# Side-chain replacements in a minibinder against a Didymella AA1-like domain-containing protein

The target is an AA1-like domain-containing protein from Didymella.

Target sequence: MRFHLSTVILALLSLAACAPSADVTNTDVSRTVDIRAGEPAAAAQAPRAAPSSFLVQSFEVWMPFPLYKGSMKSRAIFEVSMFPSVADWSATCWTTTSETLCDPNVWYNCTVSAENERVMFRFGQDLTSVDIKRRWTYGETTMTVTASEPAVWNEGMNPQRQNVTVSQWGKCYKRPNGWKLDWKTMVG

Starting binder: DQDAIDAFDVKKRLERVESLGGPKVEEAEQLYEQLMFAKGNDDREGFDRALRRLREVLAELDAEYARQ

Folding the sequences together gives this model.
């Protein structure tokens, strides 16, 4: 006869989960025409369409509830390309921070393969907007473009449209499909 | 930042194979969550361990995906 007092109630506090959610995105992604990176969008391109937008893909942001901000960091990760597509151009945008992630006064850097290029992102308060800025040199000209898009999060909506997952520790905001951010300003 | 490159690589691979479903996909999803949590908590050993195991599981899933 075996006695074992194994009445241990394991409160398995699982890691905060970023479960996939149904995403309703602006998916107006059409067949693309490749253009060499670095050319200005308004440059005289032959019959190919010049890029006029960023395309954000695999968007993921996780933020802890206020109770846990001192012990858990926020994170963001996503990929940026251009629309229409530009061959071999992309940026991987990534940050973890113990500060307020969604602070419109703070720009975070992305990783870009090209020298003399900077891609940066920031979020509006409470993730209500996403801004992306690209600065690059084309010939002797330094170009800067900025795109900004309001973000709408459908927590608790129709399950096919739910794009926020809530855990015991925080919220995960996802848009796995393409998200087009039209260029708003261009200075060069 | 090599951690960002590695994390995004496994994220894209996982997104590709998620349609297979099943316990290996569920394990990969949990490992990805562990990876990102370890990064957020500055847990170097946890990050490296989750990345290594996730790569192993994704190699199996990639092979399964290719057989379709």
């Amino acid at each position: 006869m075996r006695f074992h007092l194994s009445t241990v109630i394991l409160a398995l506090l699982s890691l905060a989960a970023c479960a996939p959610s149904a995403d309703v995105t602006n998916t107006d992604v059409s067949r693309t025409v490749d253009i060499r990176a670095g050319e200005p969008a308004a440059a005289a391109q032959a019959p190919r369409a010049a890029p006029s937008s960023f395309l954000v893909q695999s968007f993921e942001v996780w933020m802890p509830f206020p109770l846990y901000k001192g012990s858990m960091k926020s994170r963001a990760i996503f990929e940026v390309s251009m629309f229409p597509s530009v061959a071999d151009w992309s940026a991987t945008c990534w940050t973890t921070t113990s500060e307020t992630l969604c602070d419109p006064n703070v720009w975070y850097n992305c990783t870009v393969s090209a020298e003399n290029e900077r891609v940066m992102f920031r979020f509006g308060q409470d993730l209500t907007s996403v801004d992306i800025k690209r600065r690059w040199t084309y010939g002797e000209t330094t170009m800067t473009v900025t795109a900004s898009e309001p973000a709408v999060w459908n927590e608790g909506m129709n399950p096919q449209r739910q794009n926020v997952t809530v855990s015991q520790w925080g919220k995960c905001y996802k848009r796995p499909n393409g998200w087009k951010l039209d260029w708003k300003t261009m200075v060069g | 930042d090599q951690d960002a490159i590695d994390a995004f690589d496994v994220k894209k691979r996982l997104e590709r194979v998620e349609s297979l479903g099943g316990p290996k996909v569920e394990e990969a999803e949990q490992l990805y969550e562990q990876l990102m949590f370890a990064k957020g908590n500055d847990d170097r050993e946890g990050f490296d361990r989750a990345l290594r195991r996730l790569r192993e599981v994704l190699a199996e899933l990639d092979a399964e995906y290719a057989r379709q």

All structures and binding changes described here are computed predictions, not laboratory measurements.

## Y32H

Binder Y32, in helix 2, packs against target E60 and hydrogen-bonds to it. The binder with Y32H is predicted to bind far less avidly than the starting design, which remains the current lead. No reliable complex is modelled. Histidine is shorter than tyrosine and probably cannot reach the same carboxylate.

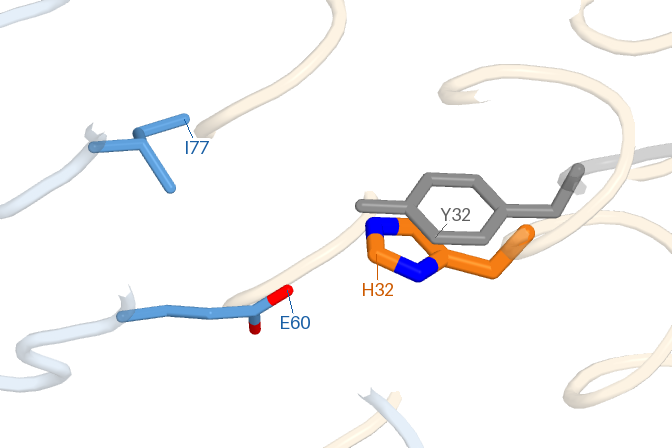
Y32H beside target E60 and I77, with the old side chain gray, the new one orange and target residues blue. The close-ups each come from a single predicted structure, whose polar contacts are dashed; the description keeps to bonds found in a majority of the models.

## Y32F and G40S

This design removes the hydroxyl from binder Y32 and adds a side chain at G40, which grazes target K73 and T96. The variant is predicted to bind less avidly than the current lead, and its placement is uncertain. Losing the hydrogen bond to target E60 could explain this, as could crowding at position 40.

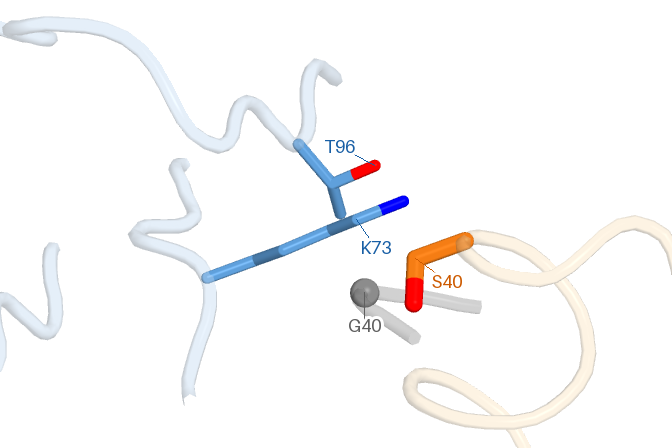
G40S near target K73 and T96.

## D1F and Y32S

Binder D1, at the N-terminus, brushes target W94 and T111, while Y32 engages target E60. The predicted effect of D1F with Y32S is strongly unfavorable, leaving no dependable pose. Serine lacks tyrosine's ring and reach, a plausible cause, although D1F may contribute.

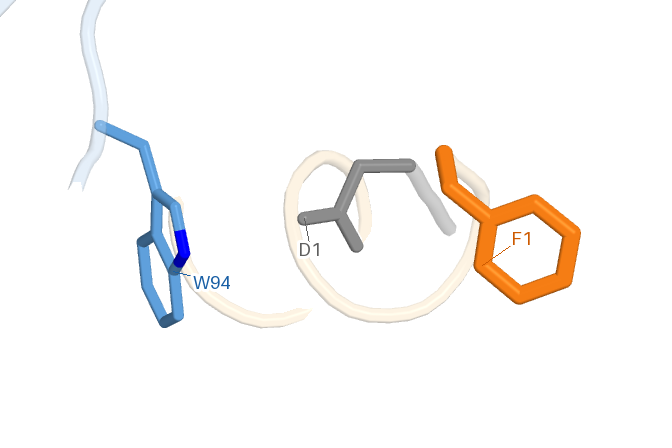
D1F near target W94, overlaid on the earlier design's pose.

## E15Y and E33F

Binder E15, in helix 1, hydrogen-bonds to target S58, and E33, in helix 2, rests against target A17. If E15Y and E33F are made, binding is expected to be much poorer. The binder finds no convincing position, perhaps because one or both bulky rings fit badly.

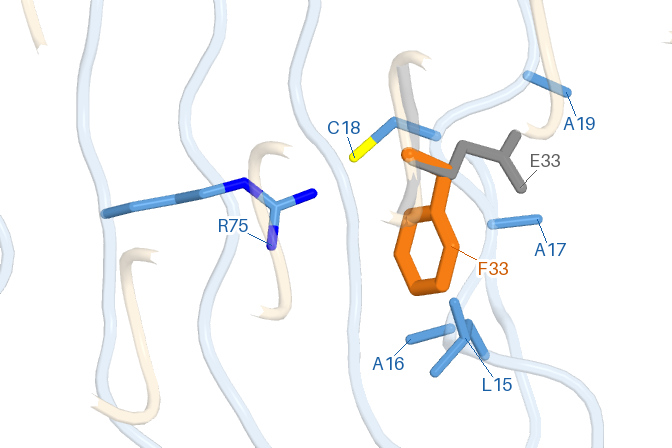
E33F overlaid on the earlier pose, with target L15 to A19 and R75.

## I5V and F37D

Binder I5, in helix 1, has no persistent target contact, and F37, in helix 2, only skims target L15. With I5V and F37D, predicted binding comes out much stronger, and this design becomes the current lead.

V5 lightly touches target T92 and T111, and D37 grazes target S14. Binder K11 trades packing on target S58 for a hydrogen bond to its backbone, and now packs against target E60. These modest changes do not readily explain so large a gain, and neither replacement can be credited alone.

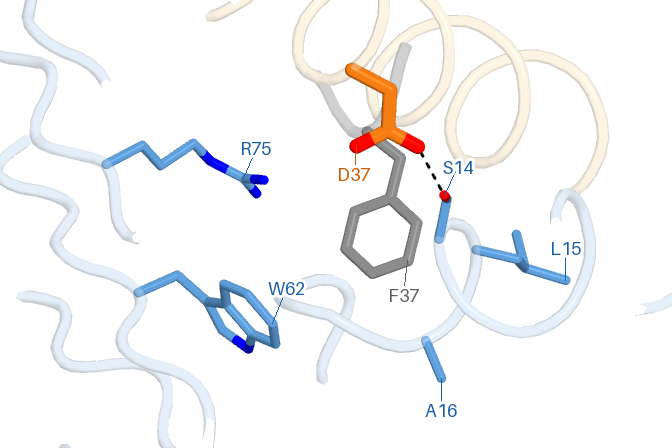
F37D among target S14, L15, A16, W62 and R75.

## A7S and E33R

Binder A7 lies against target W94. Binder E33 now packs on target S14, L15 and A17, hydrogen-bonds to the C18 backbone and forms a salt bridge with R75. The binder with A7S and E33R is expected to bind far less avidly than the current lead, and its docking is unresolved. Arginine may repel target R75, while serine may suit the tryptophan ring less well than alanine.

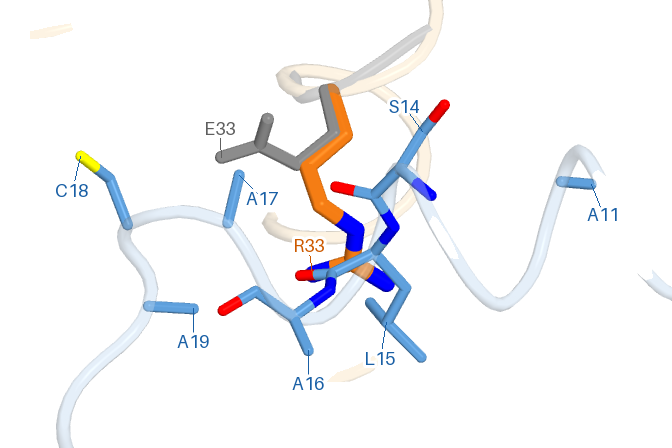
E33R overlaid on the earlier pose, with target A11 and S14 to A19.

## D1E and F8R

Binder D1 rests on target T111, and F8, in helix 1, covers target S58, I77, F78, E79 and T92, most of them strand residues. The variant with D1E and F8R is predicted to bind much less avidly than the current lead. No trustworthy pose emerges. Burying a charge where phenylalanine packs seems the likelier cause, but it is not isolated.

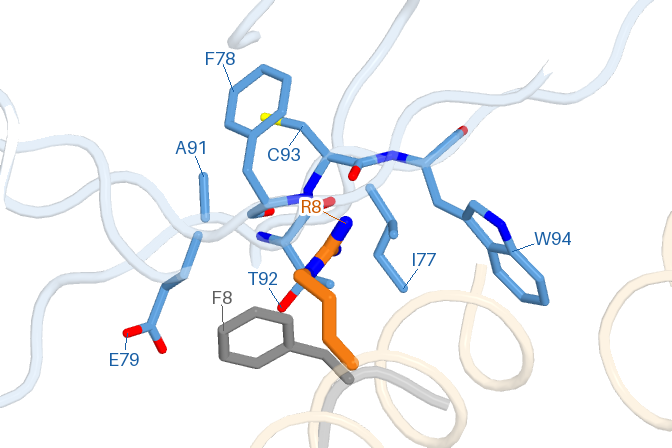
F8R overlaid on the earlier pose, with target I77 to E79 and A91 to W94.

## Q30L and G40W

In helix 2, binder Q30 packs against target L15, and the G40 backbone now hydrogen-bonds to target K73. Together, Q30L and G40W are predicted to be highly unfavorable, with no well-defined complex. Tryptophan may be too large for so close a backbone approach, though Q30L could share responsibility.

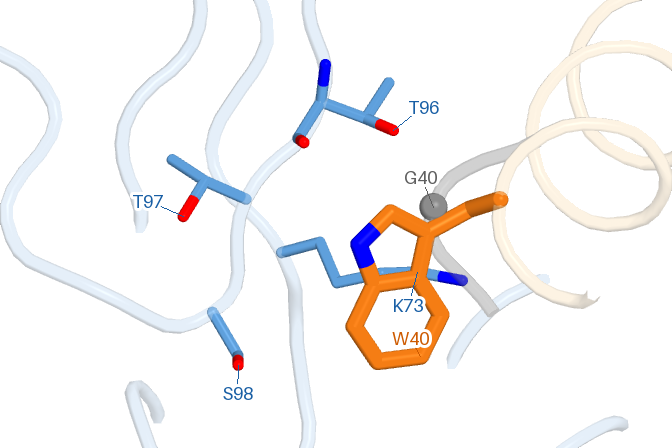
G40W near target K73 and T96 to S98.

## A7L and K39A

Binder A7 and K39 both pack on target W94, from helices 1 and 2 respectively. If A7L and K39A are made, binding is expected to be poorer.

Both new residues still touch target W94, but binder F47 no longer does. Binder K11 loses its backbone hydrogen bond to target S58 and its packing on E60. New contacts, including a salt bridge from binder K12 to target E79, apparently fail to compensate for this rearrangement.

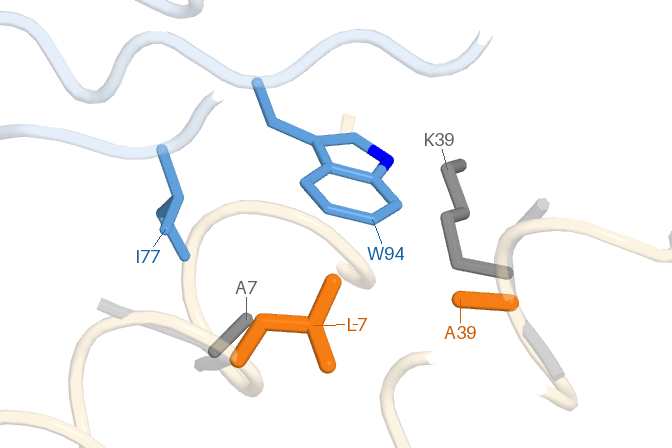
A7L and K39A with target I77 and W94.

## G40D

Here binder G40, whose backbone bonds to target K73, is replaced on its own. With G40D, predicted binding comes out far weaker than for the current lead, and the pose is indeterminate. Although aspartate could in principle pair with lysine, this result and the serine and tryptophan designs suggest little room for a side chain.

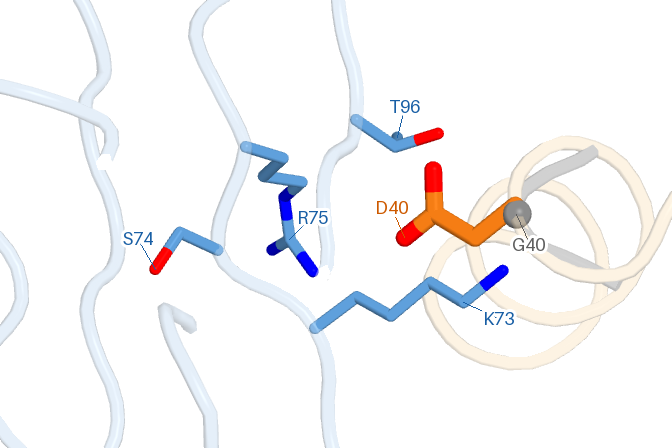
G40D overlaid on the earlier pose, with target K73 to R75 and T96.

## E29K and K39R

Binder E29, in helix 2, contacts target A19, and K39 lies on target W94. The binder with E29K and K39R is expected to bind more avidly, and it becomes the current lead.

Both positions keep their partners. Binder E15 and Y32 gain packing on target P20, and Y32 also on A19, while binder E33 leaves target L15. Closer engagement of this loop may help, as may arginine's flat, charged group against the tryptophan. The two contributions cannot be separated.

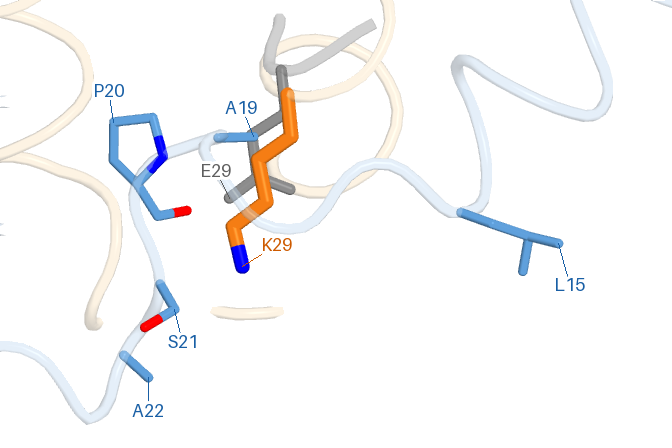
E29K beside target L15 and A19 to A22.

## F8M

Binder F8 still spans target S58, I77, F78, E79 and T92. The F8M variant is predicted to bind more avidly than the current lead, and takes its place.

M8 keeps these contacts except S58, which binder E15 now packs against. Binder A4 gains packing on target T92, and binder K12 on target E79. Flexible methionine probably lets helix 1 settle more closely while keeping the site nonpolar, which arginine would not.

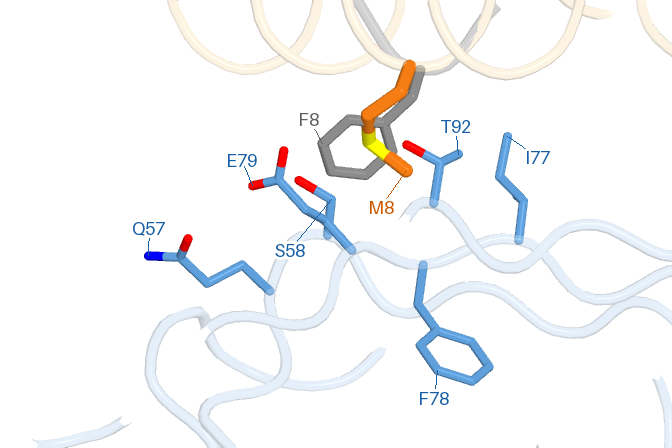
F8M with target Q57, S58, I77 to E79 and T92.

## D3Q and M36L

Binder D3, in helix 1, hardly touches target W94, whereas M36, in helix 2, packs on target R75 and W94. The expected effect of D3Q with M36L is unfavorable.

Both positions retain their partners, and binder D37 even gains a salt bridge with target R75, so the contacts do not explain the decline. Branched leucine may fit less well, or the lost charge at position 3 may matter.

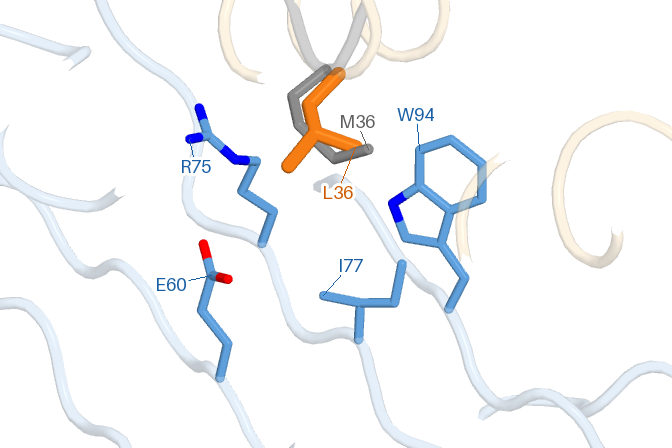
M36L among target E60, R75, I77 and W94.

## E33L

In the current lead, binder E33 hydrogen-bonds to the target A19 backbone and pairs with target R75, but also sits near the like-charged target E60. If E33L is made, binding is expected to be comparable, so the lead is unchanged.

L33 only brushes target L13, S14, C18 and R75, while binder K11 regains its backbone hydrogen bond to target S58. Relief of repulsion may offset the lost polar bonds. The salt bridge thus appears dispensable, and its loss alone would not explain the E33F and E33R designs.

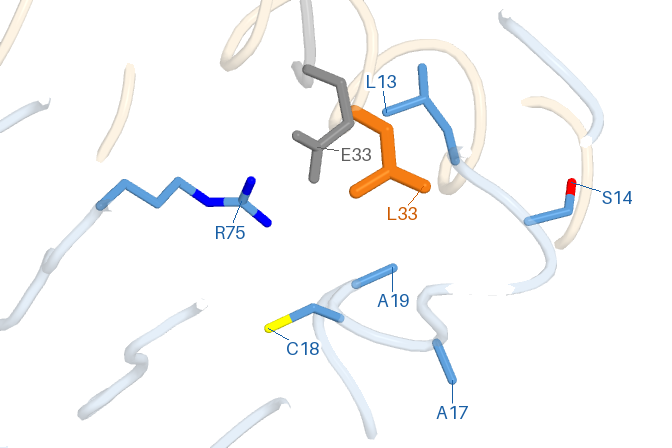
E33L with target L13, S14, A17 to A19 and R75.

## K29M and F47L

Binder K29 packs on target A19, and F47, in helix 3, on target W94. With K29M and F47L, predicted binding comes out about equal to that of the current lead, which is retained.

M29 reaches target A19 and P20, while L47 keeps only slight contact with target W94. Binder R39 gains a hydrogen bond to the W94 backbone, but binder Y32 loses target P20 and binder E33 loses its bond to target A19. Gains and losses plausibly cancel.

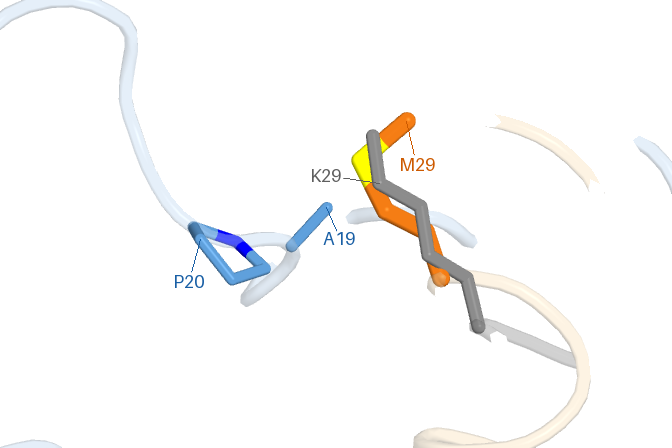
K29M beside target A19 and P20.

## What the target wants from a binder

The best design carries I5V, F8M, E29K, F37D and K39R. It is predicted to bind far more strongly than the starting design, with a confidently modelled interface.

Final binder: DQDAVDAMDVKKRLERVESLGGPKVEEAKQLYEQLMDARGNDDREGFDRALRRLREVLAELDAEYARQ

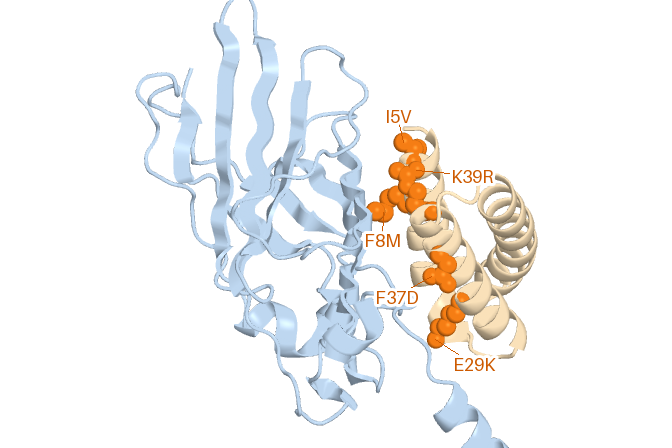
The final complex, with the target pale blue, the binder pale orange and side chains that differ from the start as orange spheres.

The predictions favor a nonpolar residue at binder position 8, methionine over phenylalanine, against target I77, F78, E79 and T92. They favor tyrosine at 32, hydrogen-bonded to target E60, and glycine at 40, with its backbone bonded to target K73.

Target W94 is covered by small alanines at binder positions 4 and 7 and by the larger M36, R39 and F47. Binder K11 and K12 supply positive charges for target E60 and E79, and binder E15 hydrogen-bonds to target S58. Binder L14, E15, E18, K29, Y32 and E33 hold the target loop from A19 to A22. Position 33 accepts glutamate or leucine, and position 29 appears to tolerate methionine. Binder V5 and D37 are worth keeping as a pair, since they bring the large predicted gain together.

The predictions argue most directly against histidine at 32 and aspartate at 40. Paired replacements also caution against other substitutions at those two positions, arginine at 8 or 33, and aromatic rings at 15 or 33.